Designing a small protein to cover a helix and a strand on a dehydratase

The surface covered here has two parts: a helical face lined with both greasy and acidic side chains, and beside it an exposed strand edge whose backbone can pair with a strand from a partner. It belongs to a putative pterin-4-alpha-carbinolamine dehydratase from the Terrabacteria group. The binder is a 67-residue minibinder that lays one helix and one strand across this surface. Every structure here is modelled, and every gain or loss in binding is a structure prediction model's score of the interface; nothing was measured.

Target sequence: MALLTPEEIRARLTALPDWHLAADGIRKTYSFPDFRKAINFVNAVADIAEARQHHPEIAIRYNKVTLTSLSHDVGQVTERDLELAEQLEQIPL
Starting binder sequence: MKIYRYRNDNRWFFFFEGDGKSLTEIIKFAVEFVEKKGIEVEEAEIFKDEDGKFYIIVYYDDEDAKQ

Structure prediction before any mutation:
Amino acid sequence: MALLTPEEIRARLTALPDWHLAADGIRKTYSFPDFRKAINFVNAVADIAEARQHHPEIAIRYNKVTLTSLSHDVGQVTERDLELAEQLEQIPL
Amino acid sequence: MKIYRYRNDNRWFFFFEGDGKSLTEIIKFAVEFVEKKGIEVEEAEIFKDEDGKFYIIVYYDDEDAKQ
């Protein structure tokens, strides 16, 4: 598996709206009209994560959902994290 | 599924330990649990440990626990 540099990751993130490189992975915060809508989104995220066998950390705060993805087996962001984010962006909002 | 209730620094939380459960299963369980208890969820965290086991932490208002 080829390791990605921070610059390569940031270049890939230009195609992923509002995803950014943080110290602990790639991250995006989603906002919804209410908590129920946020939970519906989390369920969709869970379905994709299970299908890909790659799971983000999920933090829910009322109407906001923060997703953070890191490849813990490697200790850094990899293609798997970027591919997960790409698929998550296809979830209808 | 194991469920624990803790208090830390004036915050109450439920801790869901998904023994052998998938991510979707533990989320369904936690959602059903908080709905049946009438808990207004303030914050939640969902994560996986090194052994692949899923956990959910649900934080709720201390005042809701007294009612």

On the target, the helical part runs from Phe35 to Glu50, the strand covers Glu57 to Arg61, and His55, Pro56 and Tyr62 lie in loops. In the starting design, binder Leu23, at the start of the helix, sat against the target's Ala46, Glu50 and His55, while Ala44 and Ile46 on the third strand paired backbone to backbone with Ile60 and Ile58.

The first mutant combined I46M and F47L on that third strand. Ile46 paired with and packed against target Ile58; Phe47 only came near Glu57. Following the two changes, the complex with the target was predicted to be far less stable, and the starting design remained the working design. The model gave no reliable placement, so there are no new contacts to read. Methionine's floppier side chain may suit the spot beside Ile58 less well, but F47L could share the blame.

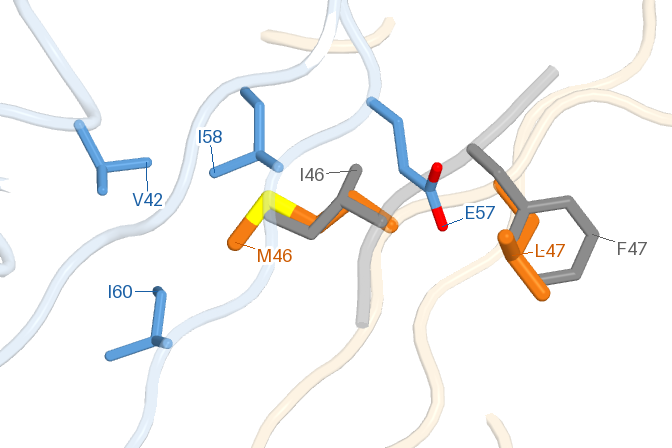
Close-up of I46M and F47L, with the old side chains in gray, the new ones in orange, and target residues Val42, Glu57, Ile58 and Ile60 in blue. Here and below, any dashes link polar atoms that lie close in one sampled model; a bond that most other predictions lack is treated as absent in the text.

Next came E42D with K48R, at either end of the same strand. Glu42 packed against target Tyr62, and Lys48 sat loosely near His55. In summary, the pair was a predicted setback, and neither change was kept. Asp42 now paired through its backbone with Tyr62 and Arg48 packed on His55, while Thr24 lost its packing on Asp47. Those contacts do not explain the result.

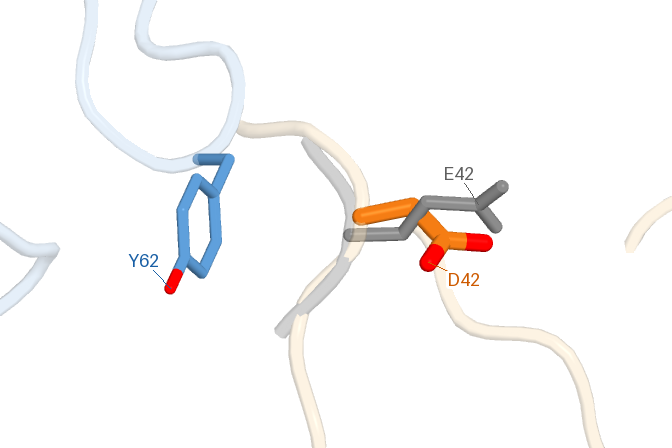
Close-up of E42D beside target residue Tyr62.

Another mutant joined V31W, on the helix, to A44Q, on the strand. Val31 only brushed target Ile39; Ala44 paired with Ile60 and packed on it. Here is what the two did to this binder, as computed: they lowered affinity sharply, and the working design stood. No dependable pose came back. A polar glutamine against Ile60 and a bulky tryptophan near Ile39 are both plausible causes.

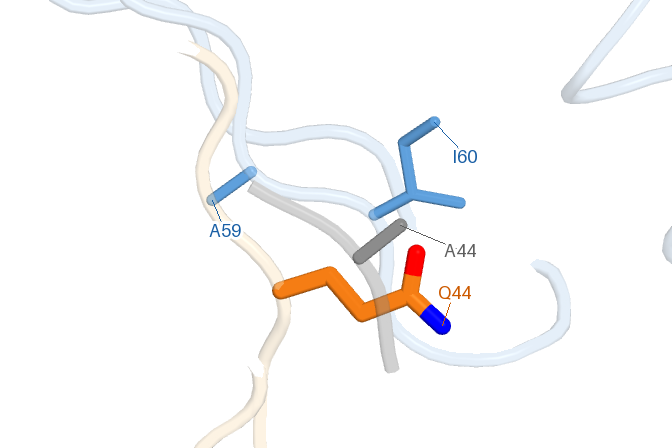
Close-up of A44Q with target residues Ala59 and Ile60.

L23K was tested alone. Leu23 packed on target Ala46, Glu50 and His55, and its backbone hydrogen-bonded to Glu50. Computed against the working design, L23K was strongly negative for binding and was dropped. The model could not place the mutant with confidence. Lysine's charge might have been expected to please Glu50, but it probably sits poorly where leucine's greasy side chain had been packed.

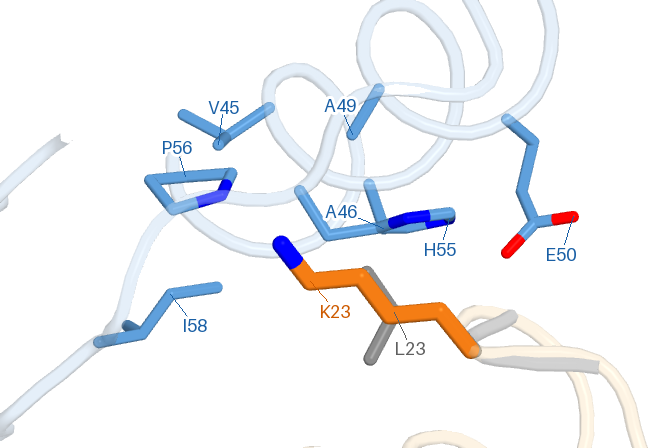
Close-up of L23K, laid onto the earlier design's pose, with target residues Val45, Ala46, Ala49, Glu50, His55, Pro56 and Ile58.

E40L and A44R followed together. Glu40, in the loop before the strand, had no steady contact with the target; Ala44 had its pairing and packing with Ile60. This variant showed much poorer predicted binding, and the working design was unchanged. Again no trustworthy pose emerged. A long, charged arginine beside Ile60 is the likelier culprit, though the pair was not separated.

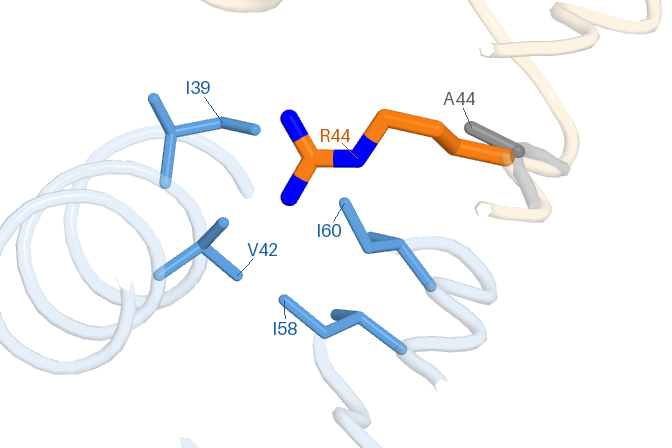
Close-up of A44R, laid onto the earlier design's pose, with target residues Ile39, Val42, Ile58 and Ile60.

E43V changed one strand residue, Glu43, which lay near target Ile60 and Arg61. Following E43V, the complex was predicted to be less stable, so glutamate stayed. Val43 did pack against Arg61, but it brought no negative charge to that positive side chain, which probably accounts for the loss.

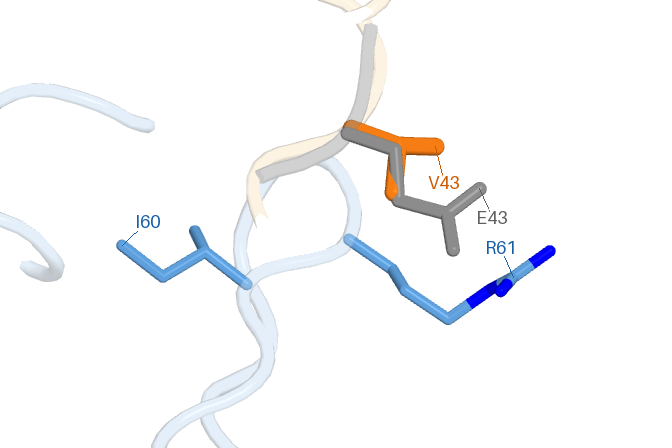
Close-up of E43V with target residues Ile60 and Arg61.

A44I returned to the residue paired with target Ile60, where alanine offered only a small side chain. In summary, A44I was a predicted improvement, and it was carried forward. Ile44 kept the pairing and the packing on Ile60 and added packing on Phe35, probably because its larger greasy side chain fills more of the space. Elsewhere, Thr24 exchanged packing on Ala46 and Asp47 for a hydrogen bond to Asp47, Val31 now packed on Ile39, and Val41 let go of Phe35.

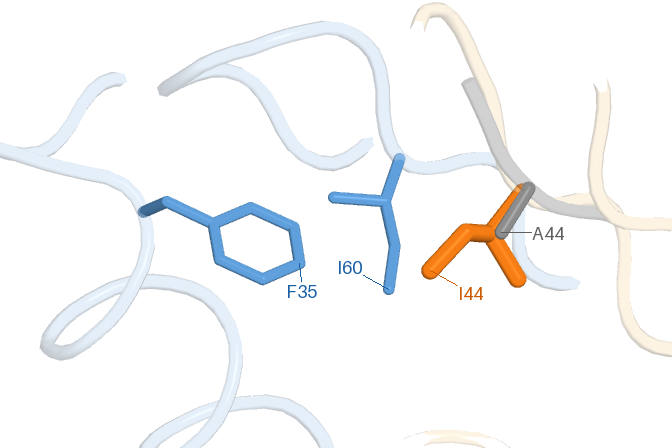
Close-up of A44I with target residues Phe35 and Ile60.

On this new working design, E42D came back, now with K48M. Glu42 lay loosely near target Ile60, Arg61 and Tyr62, while Lys48 hydrogen-bonded to His55 and packed on it. Here is the computed effect on this binder: affinity was about unchanged, and the working design was retained. Asp42 kept the same loose contacts. Met48 kept the packing but not the hydrogen bond, which suggests that bond adds little, unless the other change made up for it.

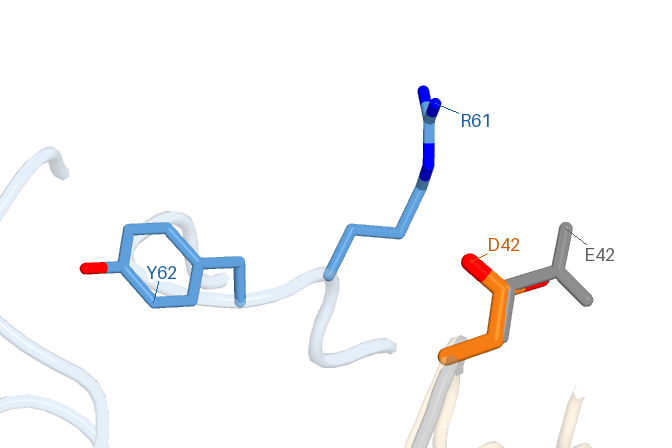
Close-up of E42D with target residues Arg61 and Tyr62.

T24M altered the helix residue whose side chain now hydrogen-bonded to target Asp47. Computed against the working design, T24M was negative for binding, and threonine remained. Met24 packed on Ala46 and Asp47, but it cannot offer the acid a hydrogen bond, a likely reason for the drop. The backbone bond from Leu23 to Glu50 went too.

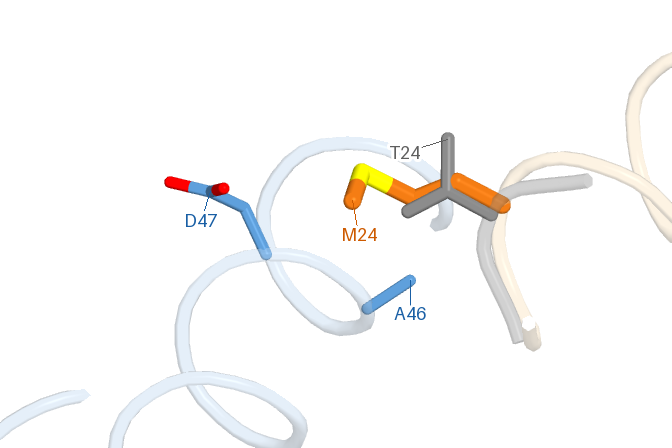
Close-up of T24M with target residues Ala46 and Asp47.

The next mutant carried E43A and E45F. Glu43 formed a salt bridge with target Arg61; Glu45 only skirted Ile58 and Ala59. The double variant showed poorer predicted binding and was set aside. Phe45 gained packing on Ala59, while Ala43 was left with loose contacts to Ile60 and Arg61. Losing the salt bridge is a reasonable explanation, as it agrees with E43V, but phenylalanine's own effect remains unknown.

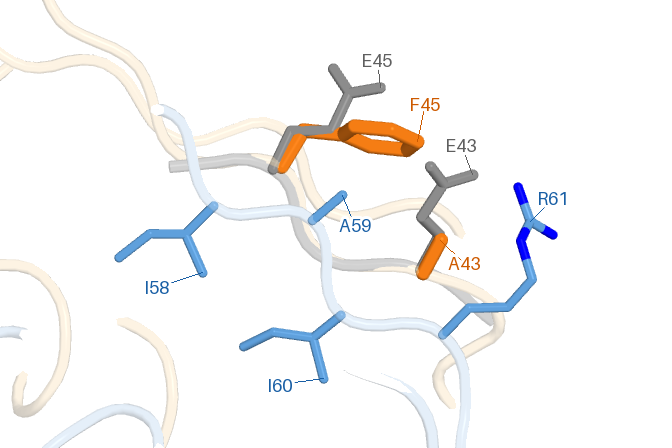
Close-up of E43A and E45F with target residues Ile58, Ala59, Ile60 and Arg61.

I44W was paired with F54N. Ile44 packed on target Phe35 and Ile60, and Phe54, on the fourth strand, packed on His55. Following both changes, the complex was predicted to be far less stable, and neither was adopted. Trp44 kept every contact isoleucine had made. Asn54 lost the packing on His55, and Leu23 its backbone bond to Glu50. The small, polar asparagine may be the weak point, though tryptophan's bulk cannot be cleared.

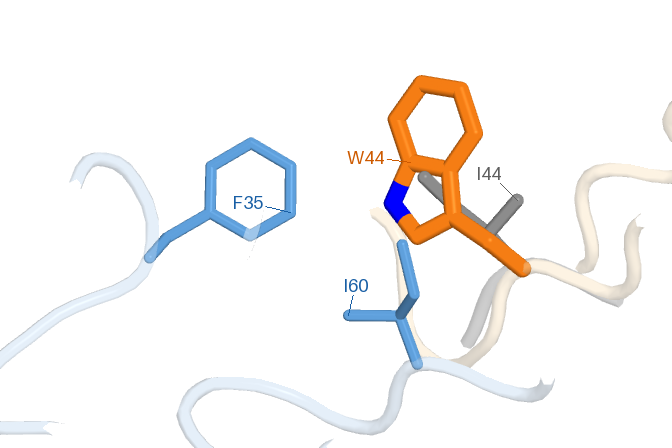
Close-up of I44W with target residues Phe35 and Ile60.

F13L and E45L came next. Phe13, on the second strand, had no steady contact with the target, and Glu45 merely grazed Ile58 and Ala59. In summary, the pair was a predicted improvement, and both changes entered the working design. Leu45 now packed on Ala59, greasy against greasy, and Thr24 gained hydrogen bonds to Glu50. Leu13 still touched nothing on the target, so its share is unclear.

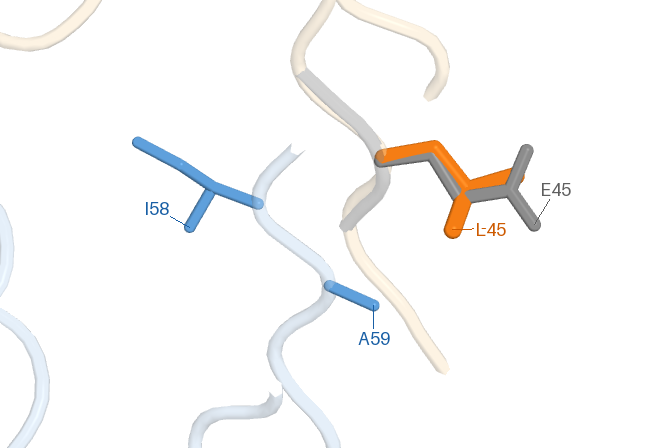
Close-up of E45L with target residues Ile58 and Ala59.

L23A was made with E42L. Leu23 still packed on target Ala46, Glu50 and His55, and Glu42 stayed loosely near Ile60, Arg61 and Tyr62. Here is what the pair did in the prediction: it lowered affinity sharply, and the working design held. Ala23 kept its backbone bond and packing at Glu50 but lost Ala46 and His55, probably because it is too short. Thr24 lost its bonds to Glu50; Leu42's contacts looked the same as before.

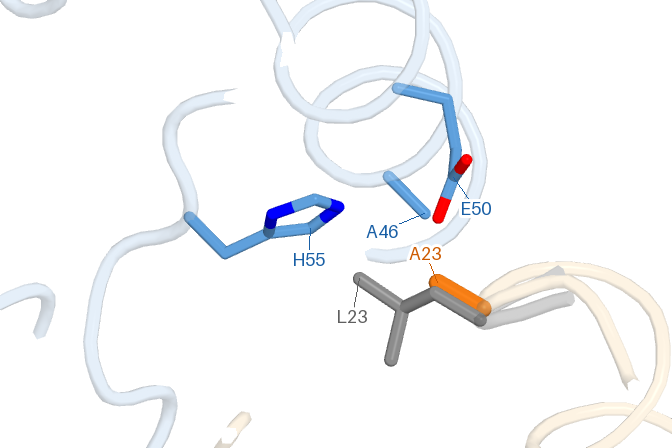
Close-up of L23A with target residues Ala46, Glu50 and His55.

I44Y put an aromatic ring where Ile44 packed on target Phe35 and Ile60. Computed against the working design, I44Y was about flat for binding, and isoleucine was kept. Tyr44 preserved the packing and the pairing. Val31 gained Phe35 and Leu45 gained Glu57, while Leu23 and Thr24 lost their hydrogen bonds to Glu50; these shifts may roughly cancel.

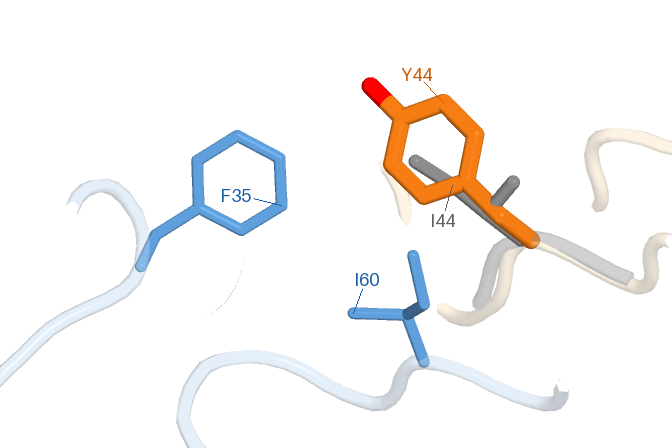
Close-up of I44Y with target residues Phe35 and Ile60.

E35L and I46Y were tried together. Glu35, on the helix, formed a salt bridge with target Arg36, and Ile46 paired with and packed on Ile58. This variant showed much poorer predicted binding and was rejected. No pose could be relied on. Loss of the charge facing Arg36 and a larger side chain at Ile58 are both credible causes, and nothing here separates them.

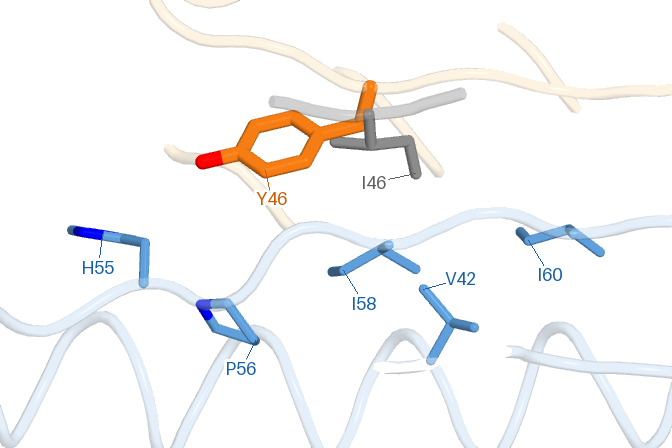
Close-up of I46Y with target residues Val42, His55, Pro56, Ile58 and Ile60.

I3V, on the first strand, and D19T, in the loop before the helix, both lay away from the target, and neither old residue had a steady contact with it. Following the two changes, the complex was predicted to be more stable, and both were carried forward. The new residues made no steady contact either, so the interface does not explain the gain.

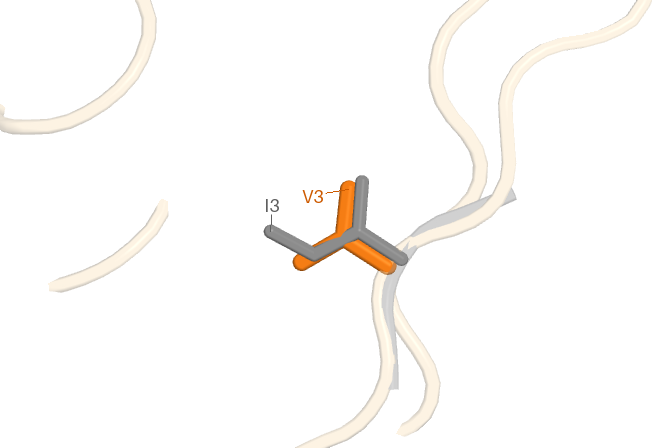
Close-up of I3V, with no target residue close enough to be drawn.

F16I and V31Q were then combined. Phe16, on the second strand, did not touch the target; Val31 packed on Ile39. In summary, this was a predicted setback, and the working design was unaltered. Gln31 still packed on Ile39, but Ser22 and Thr24 lost hydrogen bonds to Glu50, and Ile46 lost its packing on Ile58 as Leu23 gained it. A polar side chain against Ile39 may be a poor match, though F16I could also contribute.

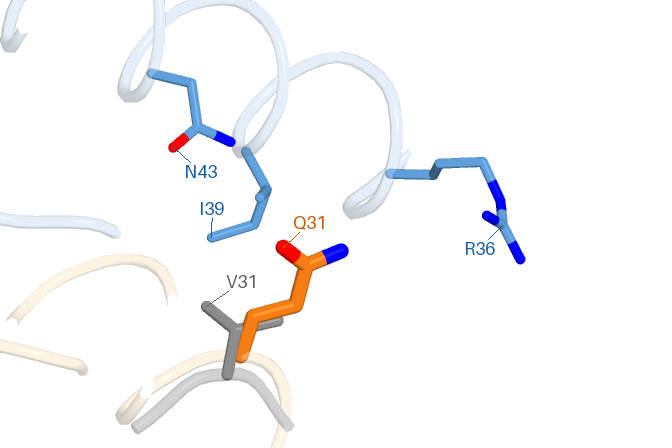
Close-up of V31Q with target residues Arg36, Ile39 and Asn43.

V31Q appeared again, this time with S22P. Ser22, just before the helix, hydrogen-bonded to target Glu50, and Val31 packed on Ile39. Here is the computed effect: affinity fell sharply, and both changes were discarded. Pro22 packed on Glu50 but has no side-chain group to hydrogen-bond with it. Gln31 was only loosely near Ile39 and Asn43. Thr24 also lost its bond to Glu50, and Ile27 its packing on Val42, so the damage cannot be pinned on one change.

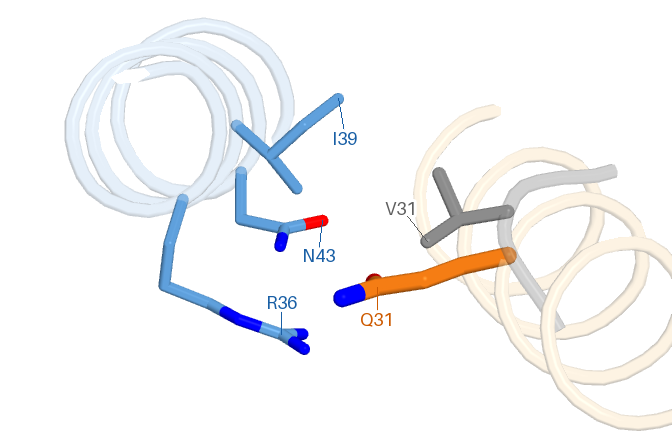
Close-up of V31Q, in the mutant that also carries S22P, with target residues Arg36, Ile39 and Asn43.

The best design overall was therefore the one carrying I3V, F13L, D19T, A44I and E45L, predicted to bind far better than the start.

Final binder sequence: MKVYRYRNDNRWLFFFEGTGKSLTEIIKFAVEFVEKKGIEVEEILIFKDEDGKFYIIVYYDDEDAKQ

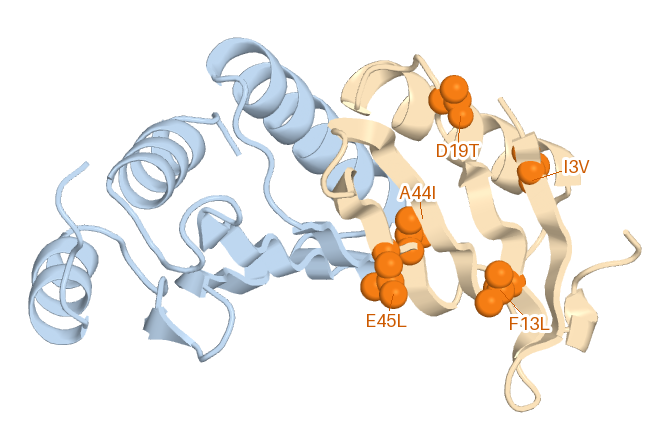
The whole final complex, with the target in pale blue, the binder in pale orange, and the side chains that differ from the start as orange spheres.

What the predictions favor is a greasy core with polar contacts around it. Position 44 wants a sizeable greasy side chain against Phe35 and Ile60: isoleucine beat alanine, and tyrosine matched it, while glutamine, arginine and tryptophan fared badly in company with other changes. Position 23 wants leucine against Ala46, Glu50 and His55; lysine failed alone, and alanine failed alongside E42L. Isoleucine at 46 looks best kept beside Ile58, though both replacements were tested in pairs. Position 43 wants a negative charge for Arg61, and position 24 a threonine that can hydrogen-bond to Asp47 and Glu50. More tentatively, leucine at 45 suits Ala59, valine at 31 suits Ile39, serine at 22 suits Glu50, glutamate at 35 suits Arg36, and phenylalanine at 54 suits His55. The things to avoid are polar or charged side chains against the greasy patches, and greasy replacements that give up a bond to a charged target residue. The gain from I3V and D19T is a reminder that changes away from the interface can matter in these predictions, even when the contacts do not show why.